Student: The target is citrate lyase holo-[acyl-carrier protein] synthase from Cohaesibacter: MKEPCWTDGPEVALKDMLLARERRVRRREDGLAHYRMPTITFSVVMPGPVKLCPMSELLAKEAERAVHEKLSAKGWENHMLWSQNASTGPEALFAVASEAEKLKKAMVELEERHPLGRLWDLDVHGADGRAVSRRDIGMAPRRCLICDQPAHACARSRTHEIGDIIRAMEERMRSYLEK

The starting antibody Fv, numbered sequentially along each chain, is: VH: QVQLVQSGAEVKKPGSSVKVSCKASGGTLYSSTTSWVRQAPGQGLEWMGWIISMFGKTNYAQKFQGRVIITADESSNTAYMELNSLKSEDTAVYYCAKPFIQRLGPGRLKYIDAFDIWGQGTMVTVSS VL: DIVLTQTPLSLPVSLGDQASISCRSSQSLVGSNGTSYLHWYLQKPGQSPKLLIYKASNRFSGVPDRFSGSGSGTDFTLKISRVEAEDLGVYFCSQNFKPNTITFGAGTKLELK

Backbone model:
């Protein structure tokens, strides 16, 4: 079986990423203003300048399915307001009629328990527009994909090469697909 | 501040269609949501529907479902309301309106649900 | 749909009078955060509606303090402490308790005796 080129895709500049971030905030703000409920912002943090590739597209597809299944199991009214595989990377936005802290707990559980959950980023904001952190609900910081250190500490110290991070992501993807 | 400028008055025959435009200009402290409200002569206000232009999502009042099409062009900051199969009772002034949003900081909003920004109105007369 | 019933439909006044306008909703307009989603507008002849009061009791920017809103749930009141000539026109209440369904009261015409 021929393996796909998981990280093949267009390179993007910092300017493009900053503009995408601004648009993401505007979308969330408009969604909040209209729906008056907590939101989930999905993204994939890809190392390096390639943000849209077969790997990130698959991660996005599986994340949207997993989020939908989780919200349905909870019985929470929800709306997928936006979903796009832009050159700056896949993004999605959900509005969910739940308590913000319960929503955050459910998203952290999904990130920790789903085989691909460590590879995606599910940010929760309350109906007041404030981000809900893992600390706000008494949960531990996100762990590094390669070692058991806090993820931000590993990224800041450059403990792992970009290539090693990509290989770890690809290994998780390959293992997931073989099931 | 933000202004909503609508297209000019129109005279139409029964059975035809009308498309009214609403261009937003000035300021950045407004929602991407645009509502359309009409007022028949001597009558009250009647909500027709809205569009959230950033998402391309629309919702129409039941009375107008099937006859109204609300669209938007983000590049020109213009929303449109098209009303089909016109009847004499559709003679009215048509307004666009927007709710107000003020940002208090990153991810923090002061939201005024009510319409603080209204277009000048567009008279549509339907007569044979 | 949520029906808003305004009373009176016509309110003759003399300048300087206090005026009181009622709006009753067919169901509660209180959201989960305790906010009542009821708003008041003034429409002067030949003009677009202008926002006066939002979320039952909050005066919009530039609205004189002689205007006040009160009430919660289903019963709401707009008061004008001293009517001035510029206050004449038609007053509408409006609700957007559910953002996808918006309704207006029939209006109250404030006019000189």
């Amino acid at each position: 079986m021929k393996e796909p080129c998981w990280t093949d895709g267009p390179e993007v500049a910092l300017k493009d990423m900053l503009l995408a971030r601004e648009r993401r905030v505007r979308r969330r703000e408009d969604g909040l203003a209209h729906y008056r409920m907590p939101t989930i912002t999905f993204s994939v943090v890809m190392p390096g300048p390639v943000k849209l590739c077969p790997m990130s597209e698959l991660l996005a597809k599986e994340a949207e399915r997993a989020v939908h299944e989780k919200l349905s199991a909870k019985g929470w009214e929800n709306h997928m307001l936006w979903s796009q595989n832009a050159s700056t990377g896949p993004e999605a936005l959900f509005a969910v009629a739940s308590e913000a802290e319960k929503l955050k707990k459910a998203m952290v559980e999904l990130e920790e328990r789903h085989p691909l959950g460590r590879l995606w980023d599910l940010d929760v904001h309350g109906a007041d527009g404030r981000a809900v952190s893992r600390r706000d609900i008494g949960m531990a910081p996100r762990r590094c994909l390669i070692c058991d250190q806090p993820a931000h500490a590993c990224a800041r110290s450059r403990t792992h090469e970009i290539g090693d991070i990509i290989r770890a992501m690809e290994e998780r993807m390959r293992s997931y697909l073989e099931k | 501040q933000v202004q909503l400028v609508q297209s000019g008055a129109e005279v139409k025959k029964p059975g035809s269609s009308v498309k009214v435009s609403c261009k937003a200009s000035g300021g950045t402290l407004y929602s991407s949501t645009t509502s359309w409200v009409r007022q028949a002569p001597g009558q009250g206000l009647e909500w027709m529907g809205w569009i959230i232009s950033m998402f391309g999502k629309t919702n129409y009042a039941q009375k107008f479902q099937g006859r109204v099409i609300i669209t938007a062009d983000e590049s020109s900051n213009t929303a449109y309301m098209e009303l089909n199969s016109l009847k004499s009772e559709d003679t009215a002034v048509y307004y666009c309106a927007k709710p107000f949003i003020q940002r208090l900081g990153p991810g923090r909003l002061k939201y005024i649900d009510a319409f603080d920004i209204w277009g000048q109105g567009t008279m549509v007369t339907v007569s044979s | 749909d949520i029906v808003l019933t305004q009373t009176p439909l016509s309110l003759p006044v003399s300048l300087g009078d206090q005026a009181s306008i009622s709006c009753r909703s067919s169901q509660s307009l209180v959201g989960s955060n305790g906010t009542s989603y009821l708003h008041w507008y003034l429409q002067k002849p030949g003009q677009s509606p202008k926002l006066l009061i939002y979320k039952a009791s909050n005066r919009f920017s530039g609205v004189p303090d002689r205007f006040s809103g009160s009430g919660s749930g289903t019963d709401f009141t707009l008061k004008i402490s001293r009517v001035e000539a510029e206050d004449l026109g038609v007053y509408f209440c409006s609700q957007n308790f559910k953002p996808n369904t918006i309704t207006f009261g029939a209006g109250t015409k404030l006019e000189l005796k």

Tutor: All structures and outcomes here are computed, and none has been checked by experiment.

Student: What happens with H:Ser32 to Ala in CDR-H1 and H:Arg103 to Leu in CDR-H3?

Tutor: The pair is expected to hurt. In the parent, our best design so far, the serine hydrogen-bonds to target Asp30, and the arginine forms a salt bridge with target Glu29, despite lying near target Arg26. Neither replacement can bond that way, and no reliable pose emerges.

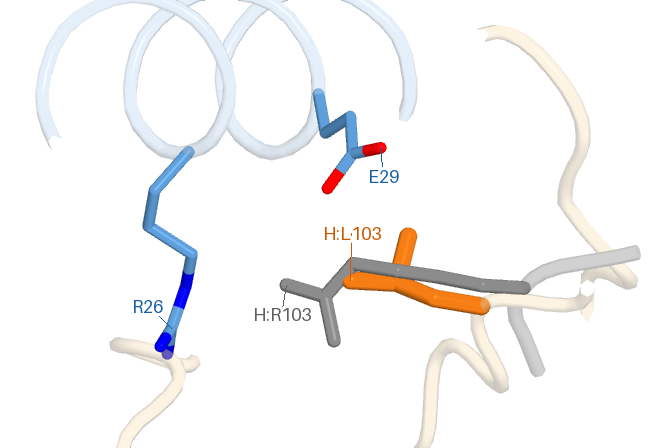
H:Arg103 to Leu, overlaid on the parent's pose near target Arg26 and Glu29, with old side chain gray, new orange and target residues blue. Each close-up shows one of several predicted models, with close polar atoms joined by dashes; some don't hold up in repeat predictions, and the text doesn't count them.

Student: And H:Ile52 to Asn with H:Met54 to Glu, in CDR-H2?

Tutor: These are expected to hurt badly. The isoleucine rests against target His34, the methionine against target Arg26 and Arg27. The new placement is uncertain, but polar replacements may sacrifice useful nonpolar packing, even with glutamate near arginines.

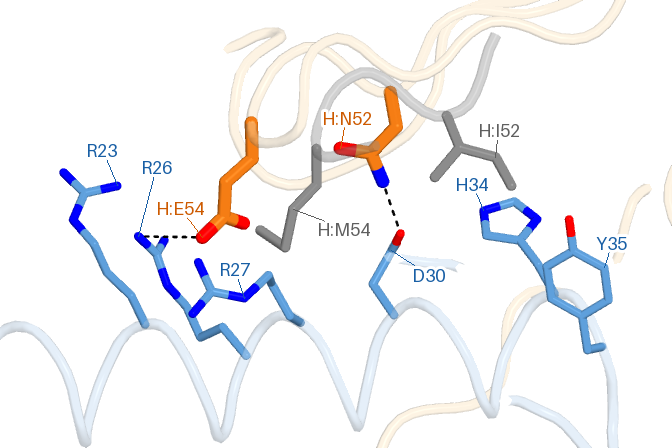
H:Ile52 to Asn and H:Met54 to Glu near target Arg26, Arg27 and His34.

Student: What about H:Phe55 to Trp with L:Phe97 to Trp?

Tutor: Expect them to hurt considerably. H:Phe55 nestles among target Arg27, Asp30, Gly31, Leu81, Trp82 and Leu93, while the L:Phe97 backbone bonds to target Arg36. Larger rings might crowd either site, though the model cannot place this variant confidently.

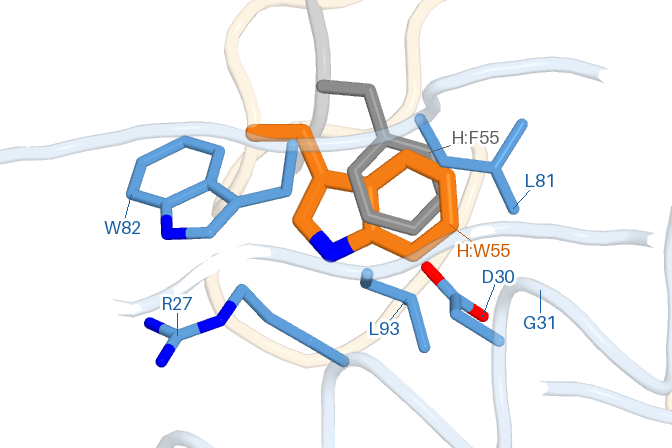
H:Phe55 to Trp among target Arg27, Gly31, Leu81, Trp82 and Leu93.

Student: How does H:Ser32 to His fare with L:Asn96 to Asp, in CDR-L3?

Tutor: This trial is expected to hurt a great deal, and yields no dependable pose. Histidine may be too bulky to reproduce serine's bond to target Asp30. The asparagine meets target Arg36 through its backbone, so adding negative charge need not create a salt bridge.

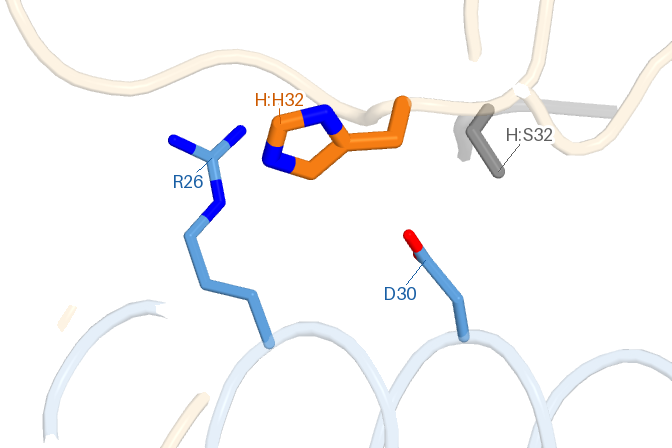
H:Ser32 to His beside target Arg26 and Asp30.

Student: Suppose we make H:Ile101 to Leu and H:Gly107 to Lys, both in CDR-H3.

Tutor: That is expected to hurt, leaving the pose unsettled. The isoleucine only grazes target Asp30 and the glycine has no lasting partner, so contacts explain little. The loop's shape might be disturbed.

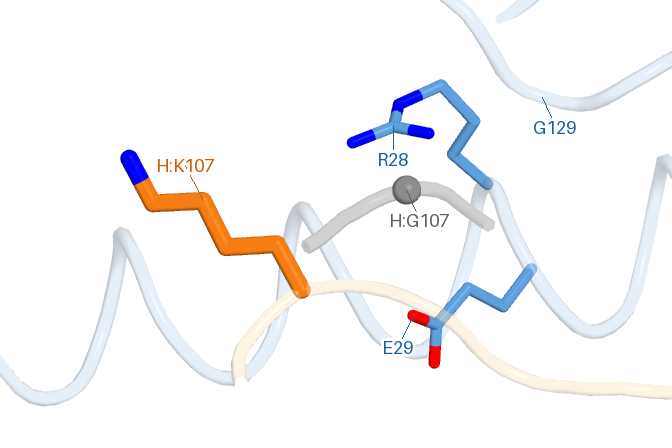
H:Gly107 to Lys, overlaid on the parent's pose near target Arg28, Glu29 and Gly129.

Student: What of H:Arg108 to Trp with H:Asp113 to Glu?

Tutor: Together they are expected to hurt severely. The arginine has no consistent contact, but the aspartate forms a salt bridge with target Arg36. Glutamate's extra carbon could misplace that charge, although without a trustworthy pose either edit could be responsible.

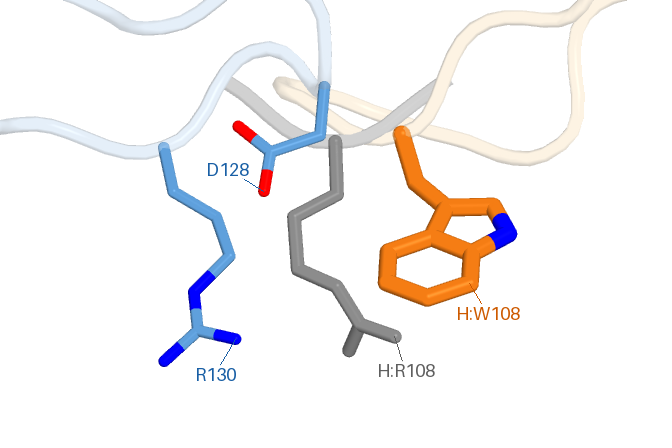
H:Arg108 to Trp near target Asp128 and Arg130.

Student: And H:Ile101 to Thr with H:Arg108 to Thr?

Tutor: The prediction is that they hurt heavily, with no clear placement. Beyond the isoleucine brushing target Asp30, neither original residue offers a steady contact, so the interface doesn't account for this loss.

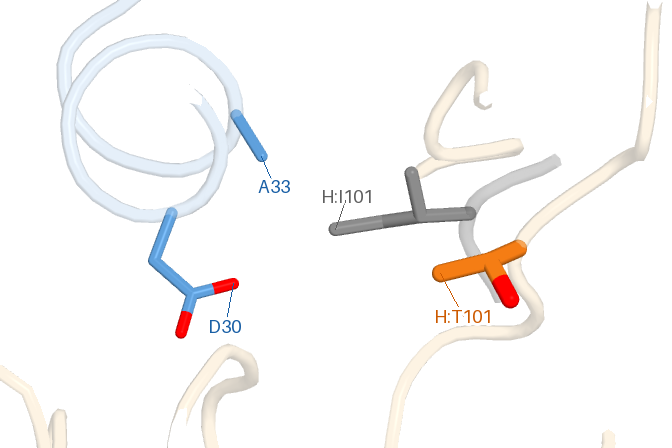
H:Ile101 to Thr, overlaid on the parent's pose near target Asp30 and Ala33.

Student: How about H:Gly107 to Ser with H:Leu109 to Glu?

Tutor: They are expected to hurt. The leucine lies against target Glu29, where another glutamate could be repelled, and replacing the glycine may restrict the loop. Both are inferences, since the variant's pose is unresolved.

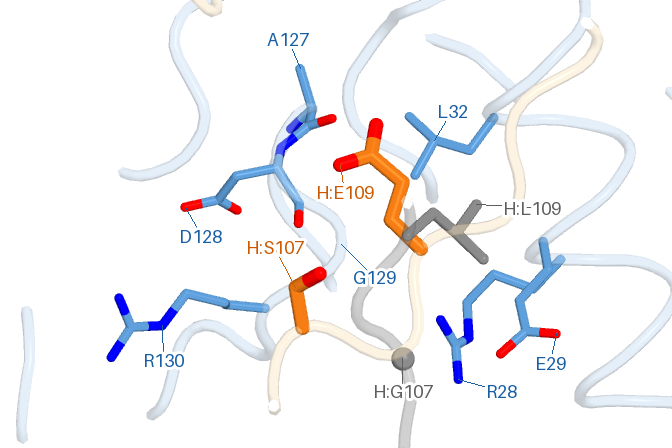
H:Gly107 to Ser and H:Leu109 to Glu near target Glu29, Leu32 and Asp128.

Student: What do H:Ser32 to Pro and H:Asp113 to Asn do?

Tutor: We expect them to hurt. Proline has neither a hydroxyl nor a backbone NH to offer target Asp30, and asparagine lacks the charge that pairs with target Arg36. No convincing complex is predicted.

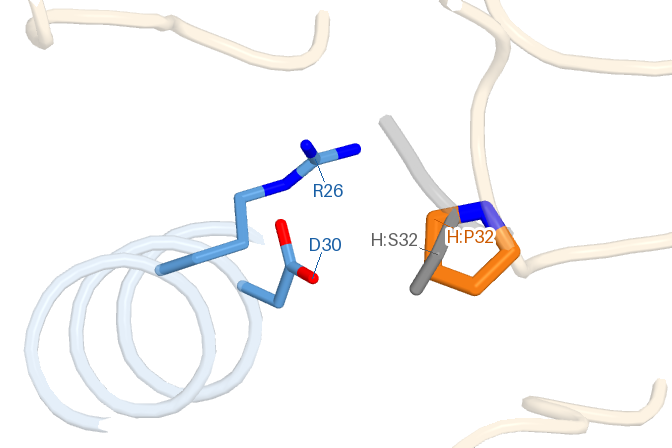
H:Ser32 to Pro beside target Arg26 and Asp30.

Student: Consider H:Ser31 to Asn with H:Arg103 to Lys.

Tutor: This pair is expected to hurt sharply, and its position is uncertain. The serine just skims target Arg26 and Asp30. Lysine stays positive but may lack arginine's reach and bonding geometry toward target Glu29.

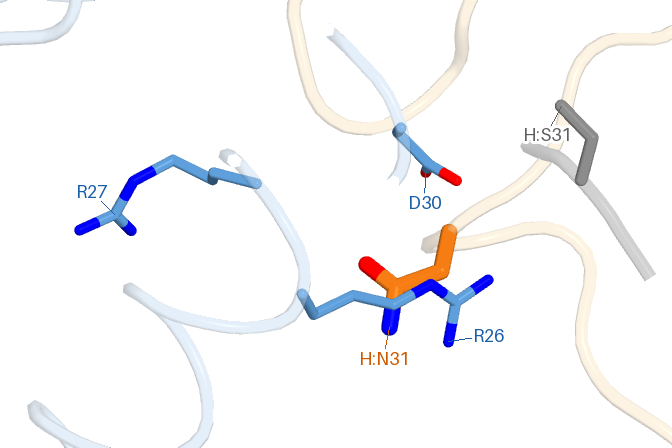
H:Ser31 to Asn, overlaid on the parent's pose near target Arg26, Arg27 and Asp30.

Student: And H:Thr33 to Tyr with H:Arg108 to Glu?

Tutor: Those are expected to hurt greatly. The threonine lightly touches target His34, where a large ring may not fit. The other edit reverses a charge that has no steady partner. With no reliable pose, the cause stays open.

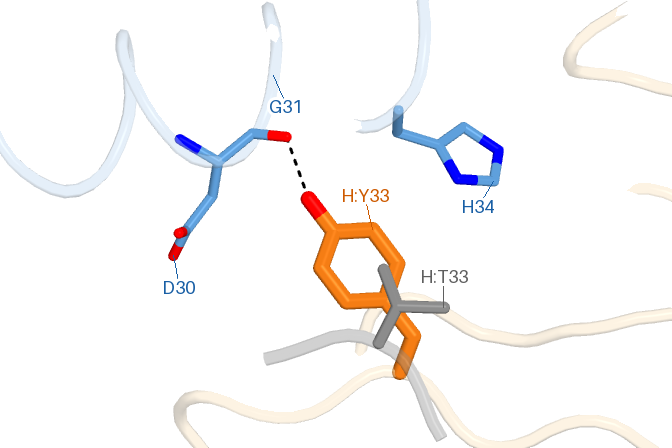
H:Thr33 to Tyr near target Asp30, Gly31 and His34.

Student: What happens with H:Ile52 to Leu and L:Asn96 to Glu?

Tutor: The combination is expected to hurt substantially, and cannot be placed with confidence. Leucine reshapes a nonpolar contact with target His34, while glutamate adds charge where the backbone bonds to target Arg36. Both trials with an acid there fare poorly, though neither isolates it.

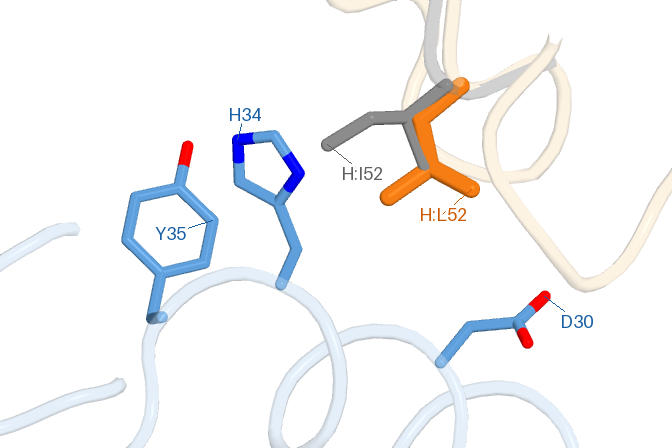
H:Ile52 to Leu, overlaid on the parent's pose near target Asp30, His34 and Tyr35.

Student: What about H:Ile52 to Leu with H:Leu29 to Ser, in CDR-H1?

Tutor: This is expected to help, and becomes the parent. H:Leu52 keeps the packing on target His34, and H:Tyr111 gains contact with target Leu32. Position H:29 has no stable contact before or after, so any effect is presumably indirect. Leucine is tolerated here, which casts suspicion on L:Glu96 in the previous trial.

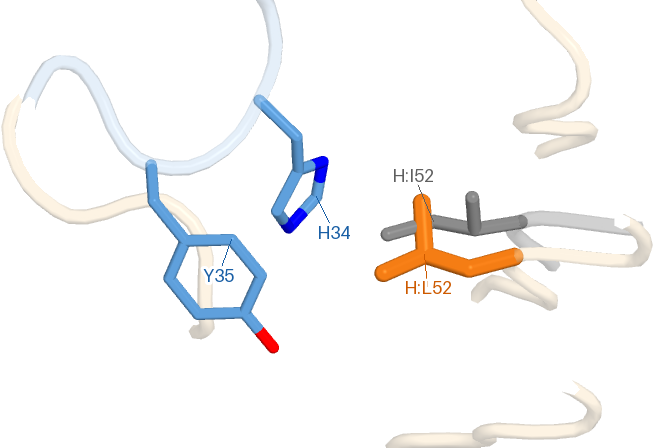
H:Ile52 to Leu beside target His34 and Tyr35.

Student: How do H:Gly56 to Glu and H:Tyr111 to Asn fare?

Tutor: They are expected to help, and both carry forward. The tyrosine leans on target Leu32 and Ala33, whereas asparagine hydrogen-bonds to the Ala33 backbone. A small amide may suit that spot better than a ring. Neither residue at H:56 holds a contact, but we can't exclude a contribution from that edit.

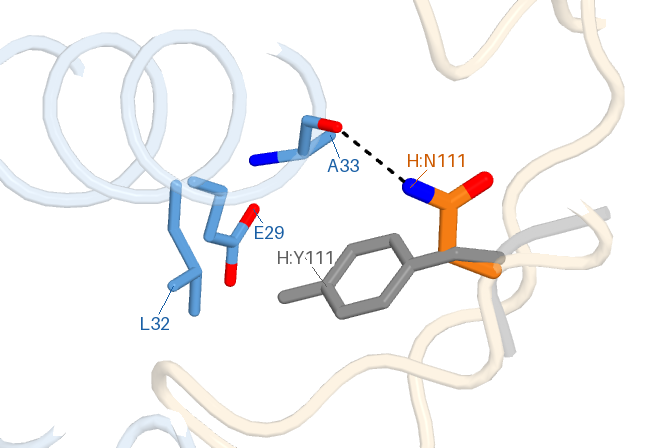
H:Tyr111 to Asn near target Glu29, Leu32 and Ala33.

Student: And H:Tyr30 to Phe with L:Pro99 to Ile?

Tutor: Expect these to help, giving a new parent. The tyrosine now only grazes target Asp30, but phenylalanine packs against target Arg26 and Glu29. Isoleucine extends proline's contact with target His34 to Tyr35, and L:Asn96 gains a side-chain bond to target Arg36. H:Arg103 stops packing on target Arg26, and H:Arg108 is no longer near the like-charged target Arg130. Broader nonpolar contact plausibly contributes, though the credit can't be divided.

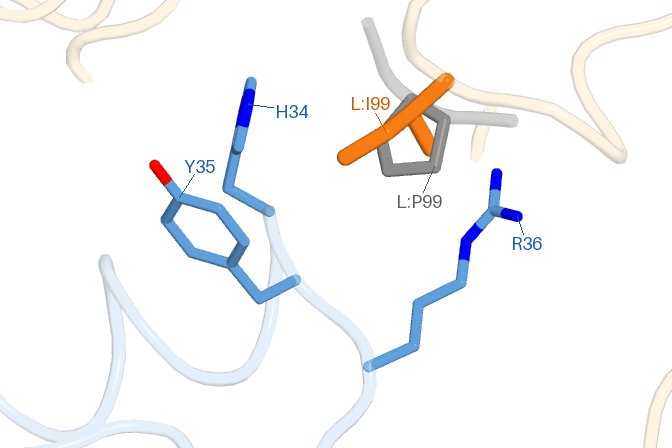
L:Pro99 to Ile beside target His34, Tyr35 and Arg36.

Student: What about H:Pro106 to Gly with L:Phe97 to Val?

Tutor: They are expected to make little difference, so the parent stays. Valine keeps the backbone bond to target Arg36, suggesting the ring is dispensable. Glycine loses proline's faint touch on target Glu29. Elsewhere, H:Met54 meets target Arg26, H:Arg108 meets target Arg130, and H:Leu109 bonds backbone to backbone with target Asp128, without net benefit.

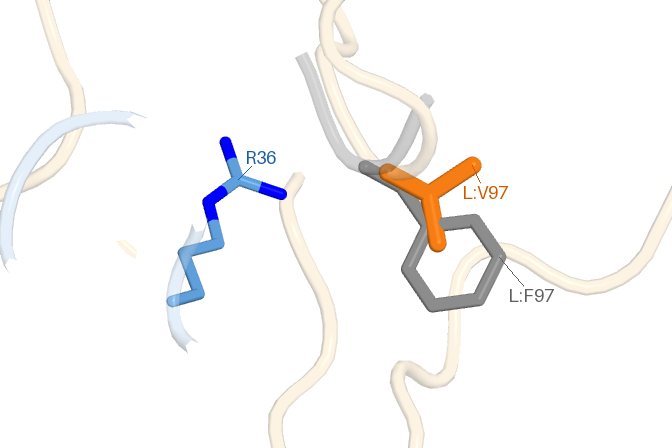
L:Phe97 to Val beside target Arg36.

Student: Which design is best overall?

Tutor: The one carrying H:Leu29 to Ser, H:Tyr30 to Phe, H:Ile52 to Leu, H:Gly56 to Glu, H:Tyr111 to Asn and L:Pro99 to Ile. It is predicted to be far better than the start, with a confidently modelled interface: VH: QVQLVQSGAEVKKPGSSVKVSCKASGGTSFSSTTSWVRQAPGQGLEWMGWILSMFEKTNYAQKFQGRVIITADESSNTAYMELNSLKSEDTAVYYCAKPFIQRLGPGRLKNIDAFDIWGQGTMVTVSS VL: DIVLTQTPLSLPVSLGDQASISCRSSQSLVGSNGTSYLHWYLQKPGQSPKLLIYKASNRFSGVPDRFSGSGSGTDFTLKISRVEAEDLGVYFCSQNFKINTITFGAGTKLELK

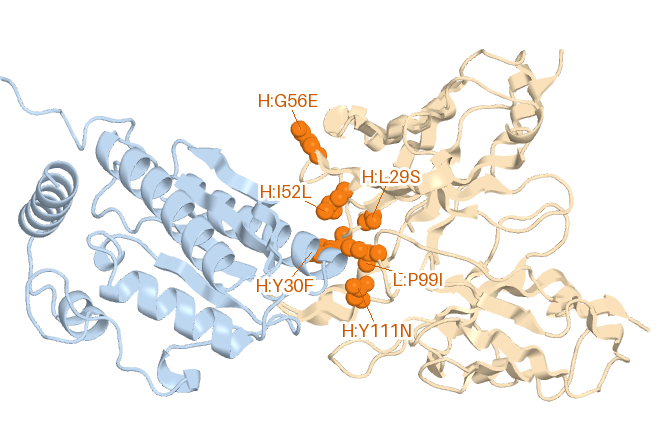
The final complex, with target pale blue, binder pale orange and side chains that differ from the start as orange spheres.

Student: So what does this target want from a binder?

Tutor: The predictions favor nonpolar packing along the target's helical stretch from Arg26 to Tyr35, supplied by H:Phe30, H:Trp50, H:Leu52, H:Met54, H:Leu109 and L:Ile99. H:Phe55 reaches across to the target's strand residues Leu81, Trp82 and Leu93.

They also favor well-fitted polar partners: small H:Ser32 for target Asp30, H:Thr33 for target His34, positive H:Arg103 for target Glu29, and H:Asn111 for the target's Ala33 backbone. Target Arg36, in a loop, is held by negative H:Asp113, neutral L:Asn96, the L:Phe97 backbone and the L:Tyr37 ring.

They disfavor replacing H:Ser32 or either salt-bridge residue, adding bulk at H:33 or H:55, making H:52 and H:54 polar, and putting acids at L:96 or H:109. Edits at H:101, H:107 and H:108 also look risky despite their sparse starting contacts. Every edit comes paired with another, so these preferences remain inferences.